Designing a nanobody against the curli assembly protein CsgC

The target is CsgC from Alcaligenaceae: MNVDADIQVWLETVAGTQPSVIVPYVQSAGGGPLHYEIQAVREGPQGRAVIRQGSNVTLAAGKPTALSNMAISRNSGETCDIVIFITGKEGSLPESGRSYQFPCPD

The starting binder is a 116-residue nanobody (VHH): EVQLVESGGGLVQAGGSLGLSCSASGLTFSLVLMGWYRQAPGKQREFVARITSGGSTSYADTVKGRFTISRDNAKNTVYLQMNSLKPEDTAVYYCSSLDFLAQEYWGQGTLVTVSS

The site lies mostly on the target's strands, where Val41, Val50, Val83 and Phe85 sit among charged residues such as Glu37, Glu43, Arg48, Arg52 and Asp81. It extends to a helical turn at target Pro94 and Glu95. Residues are numbered sequentially along each chain, without an antibody numbering scheme, and every mutation is in the binder. All structures and binding effects here come from a prediction model, not from laboratory measurement. The starting design is the first running best.

The first candidate carries R50Q in CDR2. Binder Arg50 forms a salt bridge with target Asp81, hydrogen bonds to Thr79 and rests against Glu43. The modelled interface deteriorates sharply, and the binder can no longer be placed reliably. Glutamine is shorter and neutral, so it probably cannot satisfy this acidic patch.

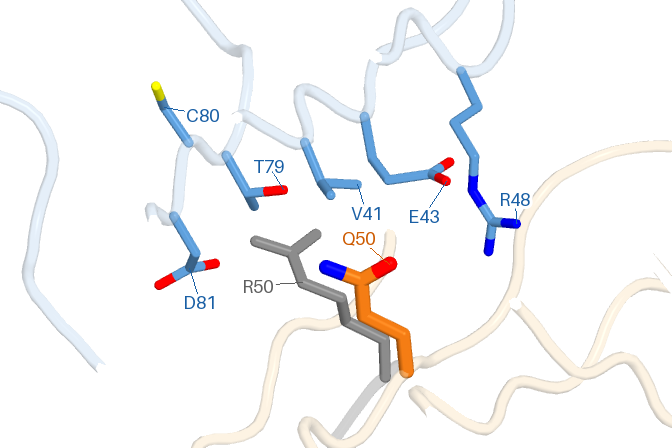
R50Q near target Glu43, Thr79 and Asp81, with the old side chain gray, the new one orange and target residues blue. Each close-up shows one of several predicted models, with close polar atoms joined by dashes; the discussion ignores those that don't recur across predictions.

S30H changes a CDR1 serine that has no consistent contact with the target. The mutation is predicted to improve binding. His30 lies against target Glu95 and hydrogen bonds to the backbone of Glu95 and Gly97, although binder Ser96 loses its hydrogen bond to target Arg48. The larger side chain seems to span a gap that serine cannot. This candidate becomes the running best.

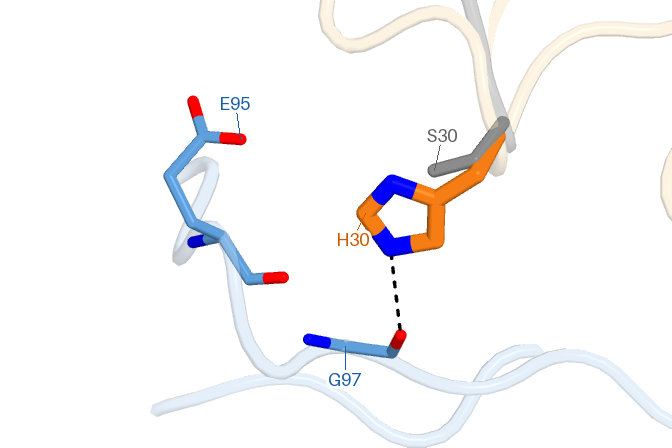
S30H with target Glu95 and Gly97.

Next is L101F in CDR3, where the leucine sits against target Glu37 and Arg52 and hydrogen bonds to Arg52 through its backbone. Affinity is expected to fall steeply. No dependable binding mode emerges, perhaps because the rigid ring is too bulky for the space beside these residues.

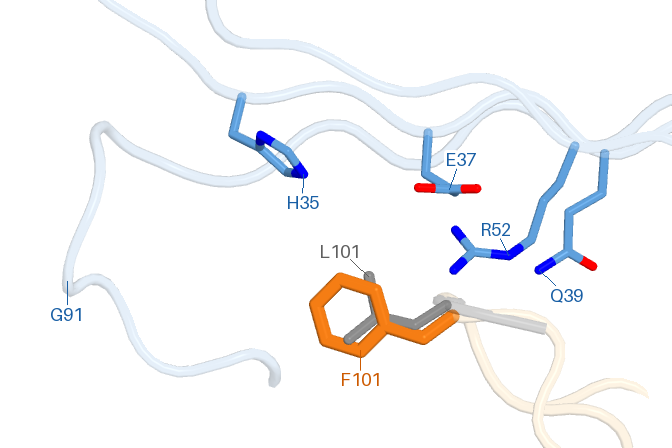
L101F with target Glu37, Gln39 and Arg52.

S58L and F100L are tried together. In CDR2, Ser58 touches target Thr79. In CDR3, Phe100 contacts target Glu37, Phe85 and Thr87, and its backbone hydrogen bonds to Gln39. The pair is predicted to impair binding severely, leaving the binder's position uncertain. Lost aromatic packing or crowding near Thr79 could be responsible, and the two cannot be separated.

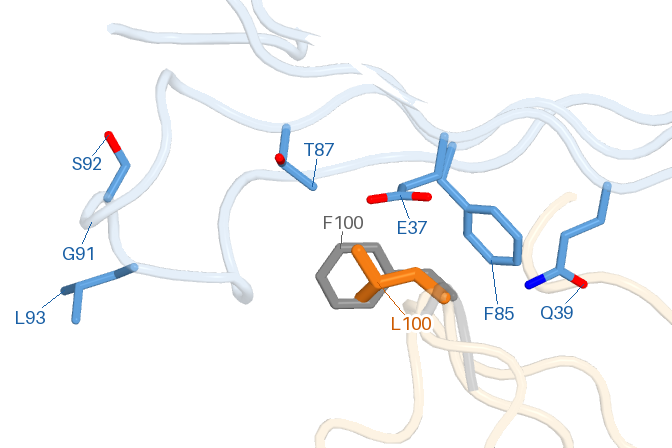
F100L with target Glu37, Gln39, Phe85 and Thr87.

A102G removes a CDR3 methyl group from a residue that rests on target Arg52. The modelled interface deteriorates. Gly102 only grazes target Gln39 and Arg52, and binder Leu101 also stops packing against Arg52. Alanine probably supplies both a small contact and some stiffness to the loop.

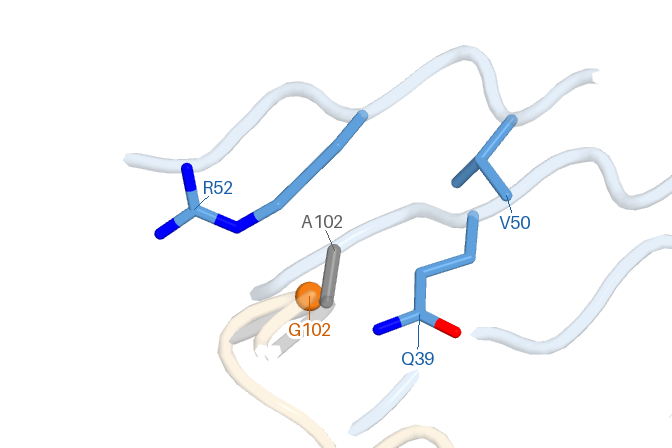
A102G with target Gln39, Val50 and Arg52.

L101D puts a carboxylate in place of the leucine beside target Glu37 and Arg52. This is expected to reduce affinity greatly, and the model finds no convincing complex. Aspartate could in principle pair with Arg52, but repulsion from Glu37 and the loss of nonpolar surface may outweigh that.

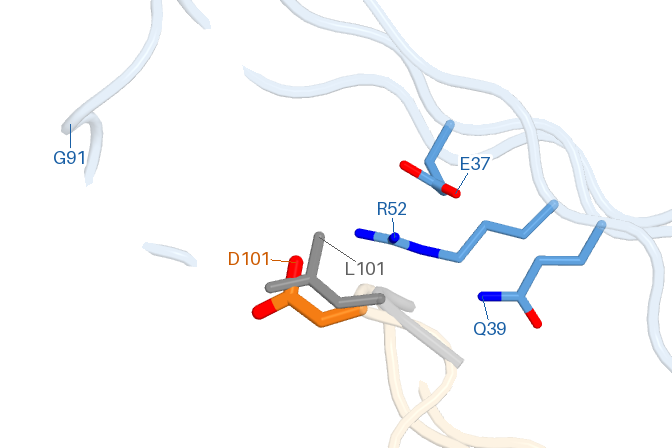
L101D with target Glu37, Gln39 and Arg52.

Y59L replaces a CDR2 tyrosine that only brushes target Thr79. Predicted binding is essentially unchanged. Leu59 makes no lasting contact, which suggests that the position is peripheral. The running best still carries S30H alone.

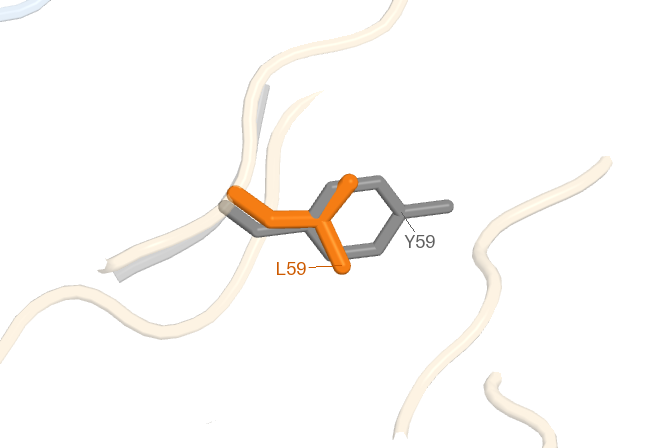
Y59L, with no target residue close enough to be drawn.

The next candidate combines G54Y with L101D. Gly54 in CDR2 has marginal contact with target Ser99 and Gln101, while binder Leu101 lies against target Glu37 and Arg52. The modelled interface deteriorates drastically, with no reliable placement of the binder. L101D does this by itself, so little can be learned about the tyrosine.

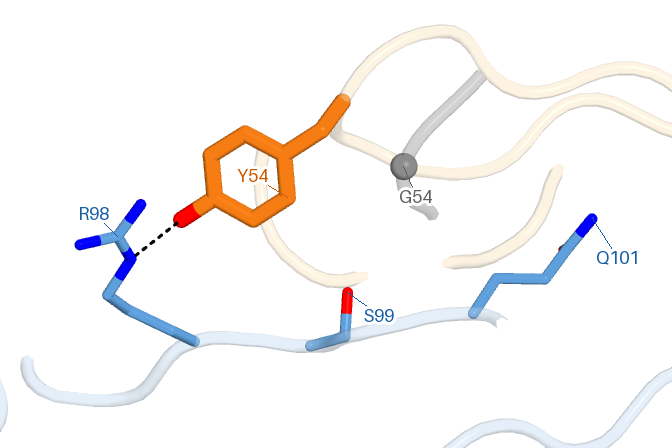
G54Y with target Arg98, Ser99 and Gln101.

L31V shortens the CDR1 leucine that nestles against target Phe85, Gly97 and Arg98. A large loss of affinity is predicted, and the arrangement of the complex becomes doubtful. Valine branches next to the backbone and may lack the shape to reach across this surface.

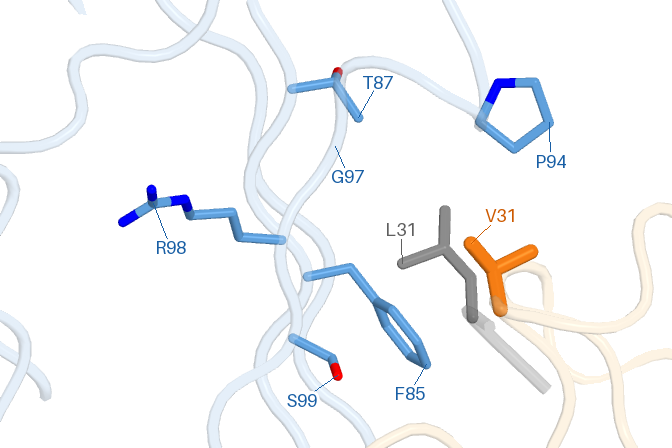
L31V with target Phe85, Pro94, Gly97 and Arg98.

T28I and L98Q come as a pair. Thr28 in CDR1 skims target Pro94 and Glu95, and Leu98 in CDR3 sits on target Val50. Together they are predicted to impair binding heavily, and no trustworthy pose remains. A polar amide on a hydrophobic valine is a plausible cause, but neither mutation is tested alone.

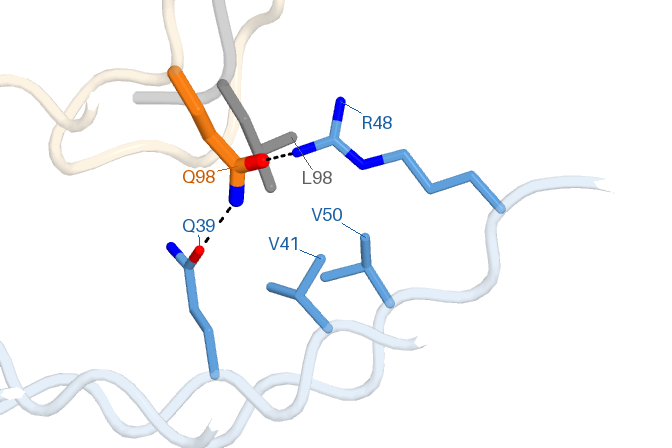
L98Q with target Gln39, Val41, Arg48 and Val50.

S53Y enlarges a CDR2 serine that hydrogen bonds to target Ser99 and Gln101. It is expected to reduce affinity. Tyr53 makes neither bond and has only faint contact with Ser99. Binder His30 gains contacts, and binder Leu33 moves from target Val41 to Val83, but binder Leu31 leaves target Phe85 and Arg98. The ring appears to shift the binder where a small hydroxyl fits neatly.

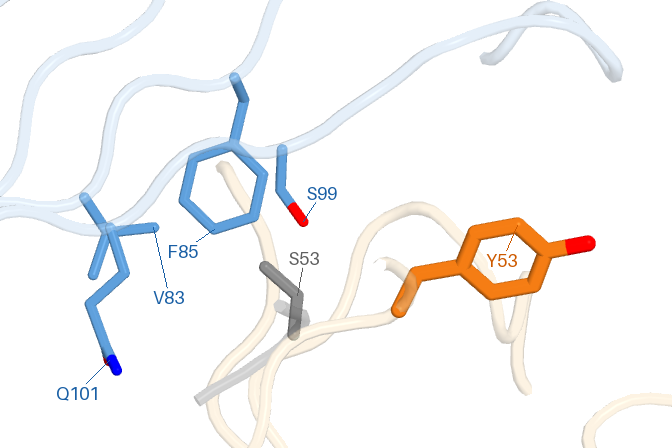
S53Y with target Val83, Phe85, Ser99 and Gln101.

F100P and Q103R both alter CDR3. Phe100 contacts target Glu37, Phe85 and Thr87 and bonds to Gln39 through its backbone, whereas Gln103 has no regular partner. The modelled interface is about as good as before. Pro100 keeps the Gln39 bond and touches target Phe85 and Leu93, and Arg103 just reaches Leu93. Binder Thr28 and Asp99 also engage Leu93, while binder Leu31 loses target Phe85. Gains and losses seem to cancel, and the pair is not kept.

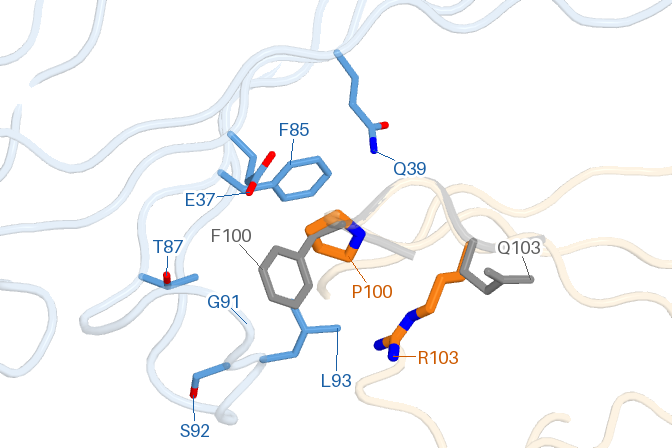
F100P and Q103R with target Gln39, Phe85 and Leu93.

Another CDR3 candidate pairs S96D with L101N. Ser96 now has only slight contact with target Arg48, and Leu101 lies against target Glu37 and Arg52. The combination is expected to enhance affinity. Asp96 forms a salt bridge with Arg48, while Asn101 keeps the backbone bond to Arg52 and adds a side-chain bond. Elsewhere, binder Tyr37 loses its hydrogen bond to Arg48, and binder Arg50 comes close to that like charge. The salt bridge is a likely benefit, though this comparison alone cannot assign credit. Both mutations join the running best.

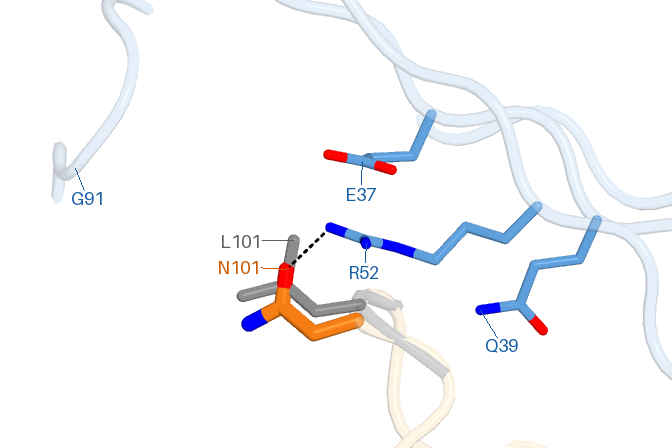
L101N with target Glu37, Gln39 and Arg52.

N101L then restores leucine in place of the asparagine that hydrogen bonds to target Arg52. The modelled interface improves, giving a new running best. Leu101 packs against target Glu37 and Arg52, and binder Phe100 regains contact with Glu37. This candidate differs from the S30H design only by S96D, so the aspartate accounts for the gain over that design. Position 101 seems to need a neutral side chain of moderate size, with nonpolar packing preferred to hydrogen bonding.

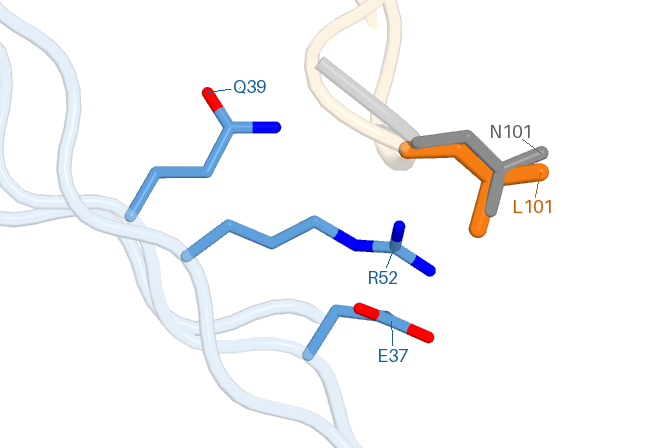
N101L with target Glu37, Gln39 and Arg52.

G54D is next combined with F100P. In the running best, the Gly54 backbone hydrogen bonds to target Gln101, and Phe100 contacts target Glu37, Phe85 and Pro94 while bonding to Gln39. The pair is predicted to impair binding substantially. Asp54 only grazes target Ser99 and Gln101, and Pro100 keeps just Gln39 and Phe85. Binder Thr52 gains a hydrogen bond to target Gln101 as binder Ser53 loses one, and binder Leu31 leaves target Phe85. Both loops appear to be disturbed.

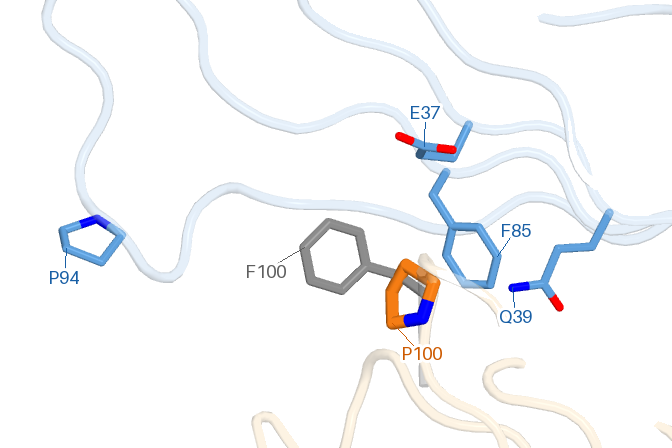
F100P, from the candidate that also carries G54D, with target Glu37, Gln39, Phe85 and Pro94.

F100P alone removes the ring that lies against target Glu37, Phe85 and Pro94. Expected affinity drops, though less than with the pair. Pro100 retains the Gln39 bond and Phe85 contact but loses Glu37 and Pro94, and binder Leu31 again leaves Phe85. Proline probably covers too little of this patch. In the earlier neutral result, the contacts with target Leu93 may have compensated.

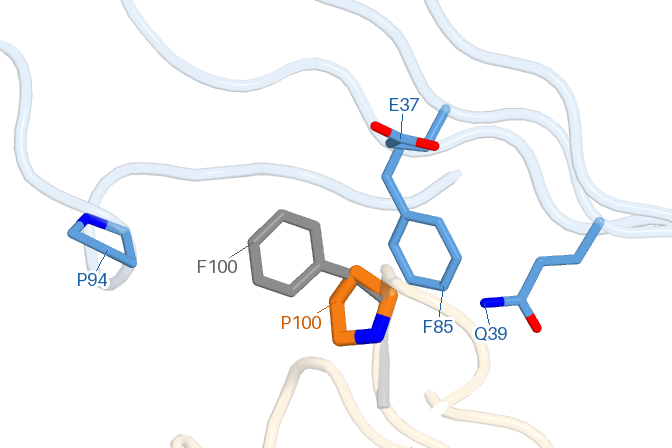
F100P alone with target Glu37, Gln39, Phe85 and Pro94.

G54D alone adds a side chain to the glycine whose backbone bonds to target Gln101. The modelled interface deteriorates. Asp54 touches Gln101 without that bond, and binder Thr52 loses contact with target Asp81. Glycine may allow a close approach that aspartate does not. Each half of the G54D and F100P pair therefore carries its own cost.

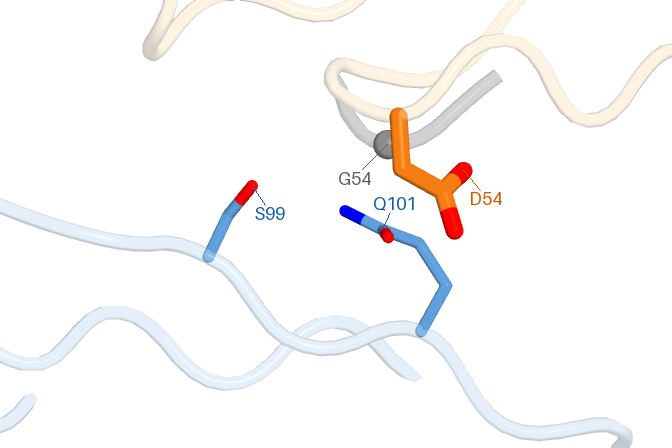
G54D with target Ser99 and Gln101.

T52A trims a CDR2 threonine that contacts target Asp81, Val83 and Gln101. It is predicted to impair binding. Ala52 reaches only Gln101, and binder Gly54 loses its backbone bond to that residue. Threonine likely fills this space and helps position the neighbouring turn.

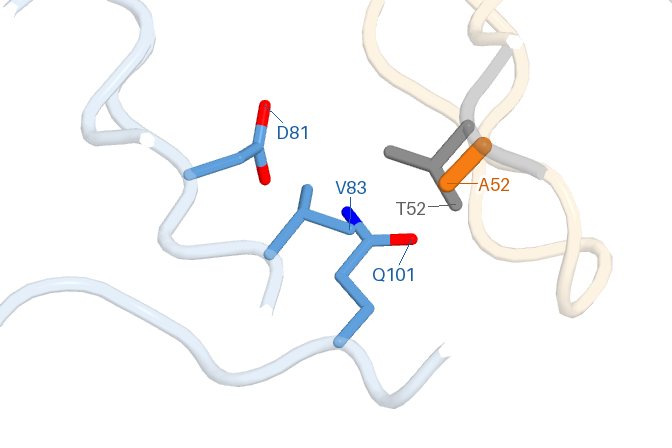
T52A with target Asp81, Val83 and Gln101.

L31I swaps in an isomer of the leucine that contacts target Phe85, Pro94, Gly97 and Arg98. Affinity is expected to fall markedly. Ile31 keeps Phe85 and Pro94 but loses Gly97 and Arg98, and binder His30 no longer bonds to the Gly97 backbone. As with valine, branching next to the backbone seems to be a poor fit despite the hydrophobic character.

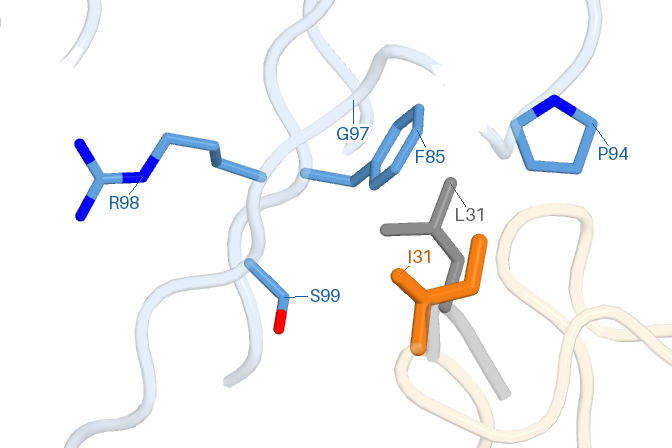
L31I with target Phe85, Pro94, Gly97 and Arg98.

The best design overall carries S30H and S96D, with the original Leu101 restored: EVQLVESGGGLVQAGGSLGLSCSASGLTFHLVLMGWYRQAPGKQREFVARITSGGSTSYADTVKGRFTISRDNAKNTVYLQMNSLKPEDTAVYYCDSLDFLAQEYWGQGTLVTVSS

It is predicted to bind far better than the starting design, although confidence in its modelled interface is only moderate.

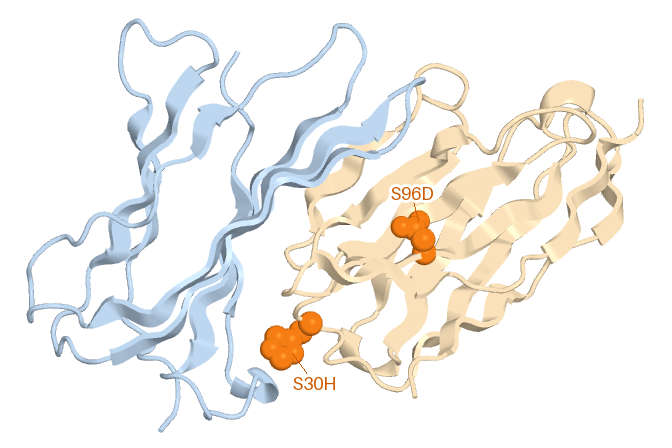
The whole final complex, with the target pale blue, the binder pale orange and the side chains that differ from the start as orange spheres.

Against CsgC, the predictions favor complementary charges and closely fitted packing. The binder's Arg50 should face target Glu43 and Asp81, and its Asp96 and Glu104 pair with target Arg48. In CDR1, histidine at 30 reaches the target backbone at Glu95 and Gly97, and leucine at 31 covers target Phe85 and its surroundings. CDR2 does best with the compact Thr52, Ser53 and Gly54, which meet target Asp81, Val83, Ser99 and Gln101. In CDR3, the predictions favor phenylalanine at 100 against target Phe85 and Pro94, and leucine at 101 and alanine at 102 against target Arg52. Binder Leu98 on target Val41 and Val50 probably matters too, though it is never changed alone.

The predictions argue against neutralizing binder position 50, placing valine or isoleucine at 31, trimming 52 or 102, or putting tyrosine at 53, aspartate at 54, or phenylalanine or aspartate at 101. Proline at 100 at best breaks even, while position 59 tolerates leucine without benefit.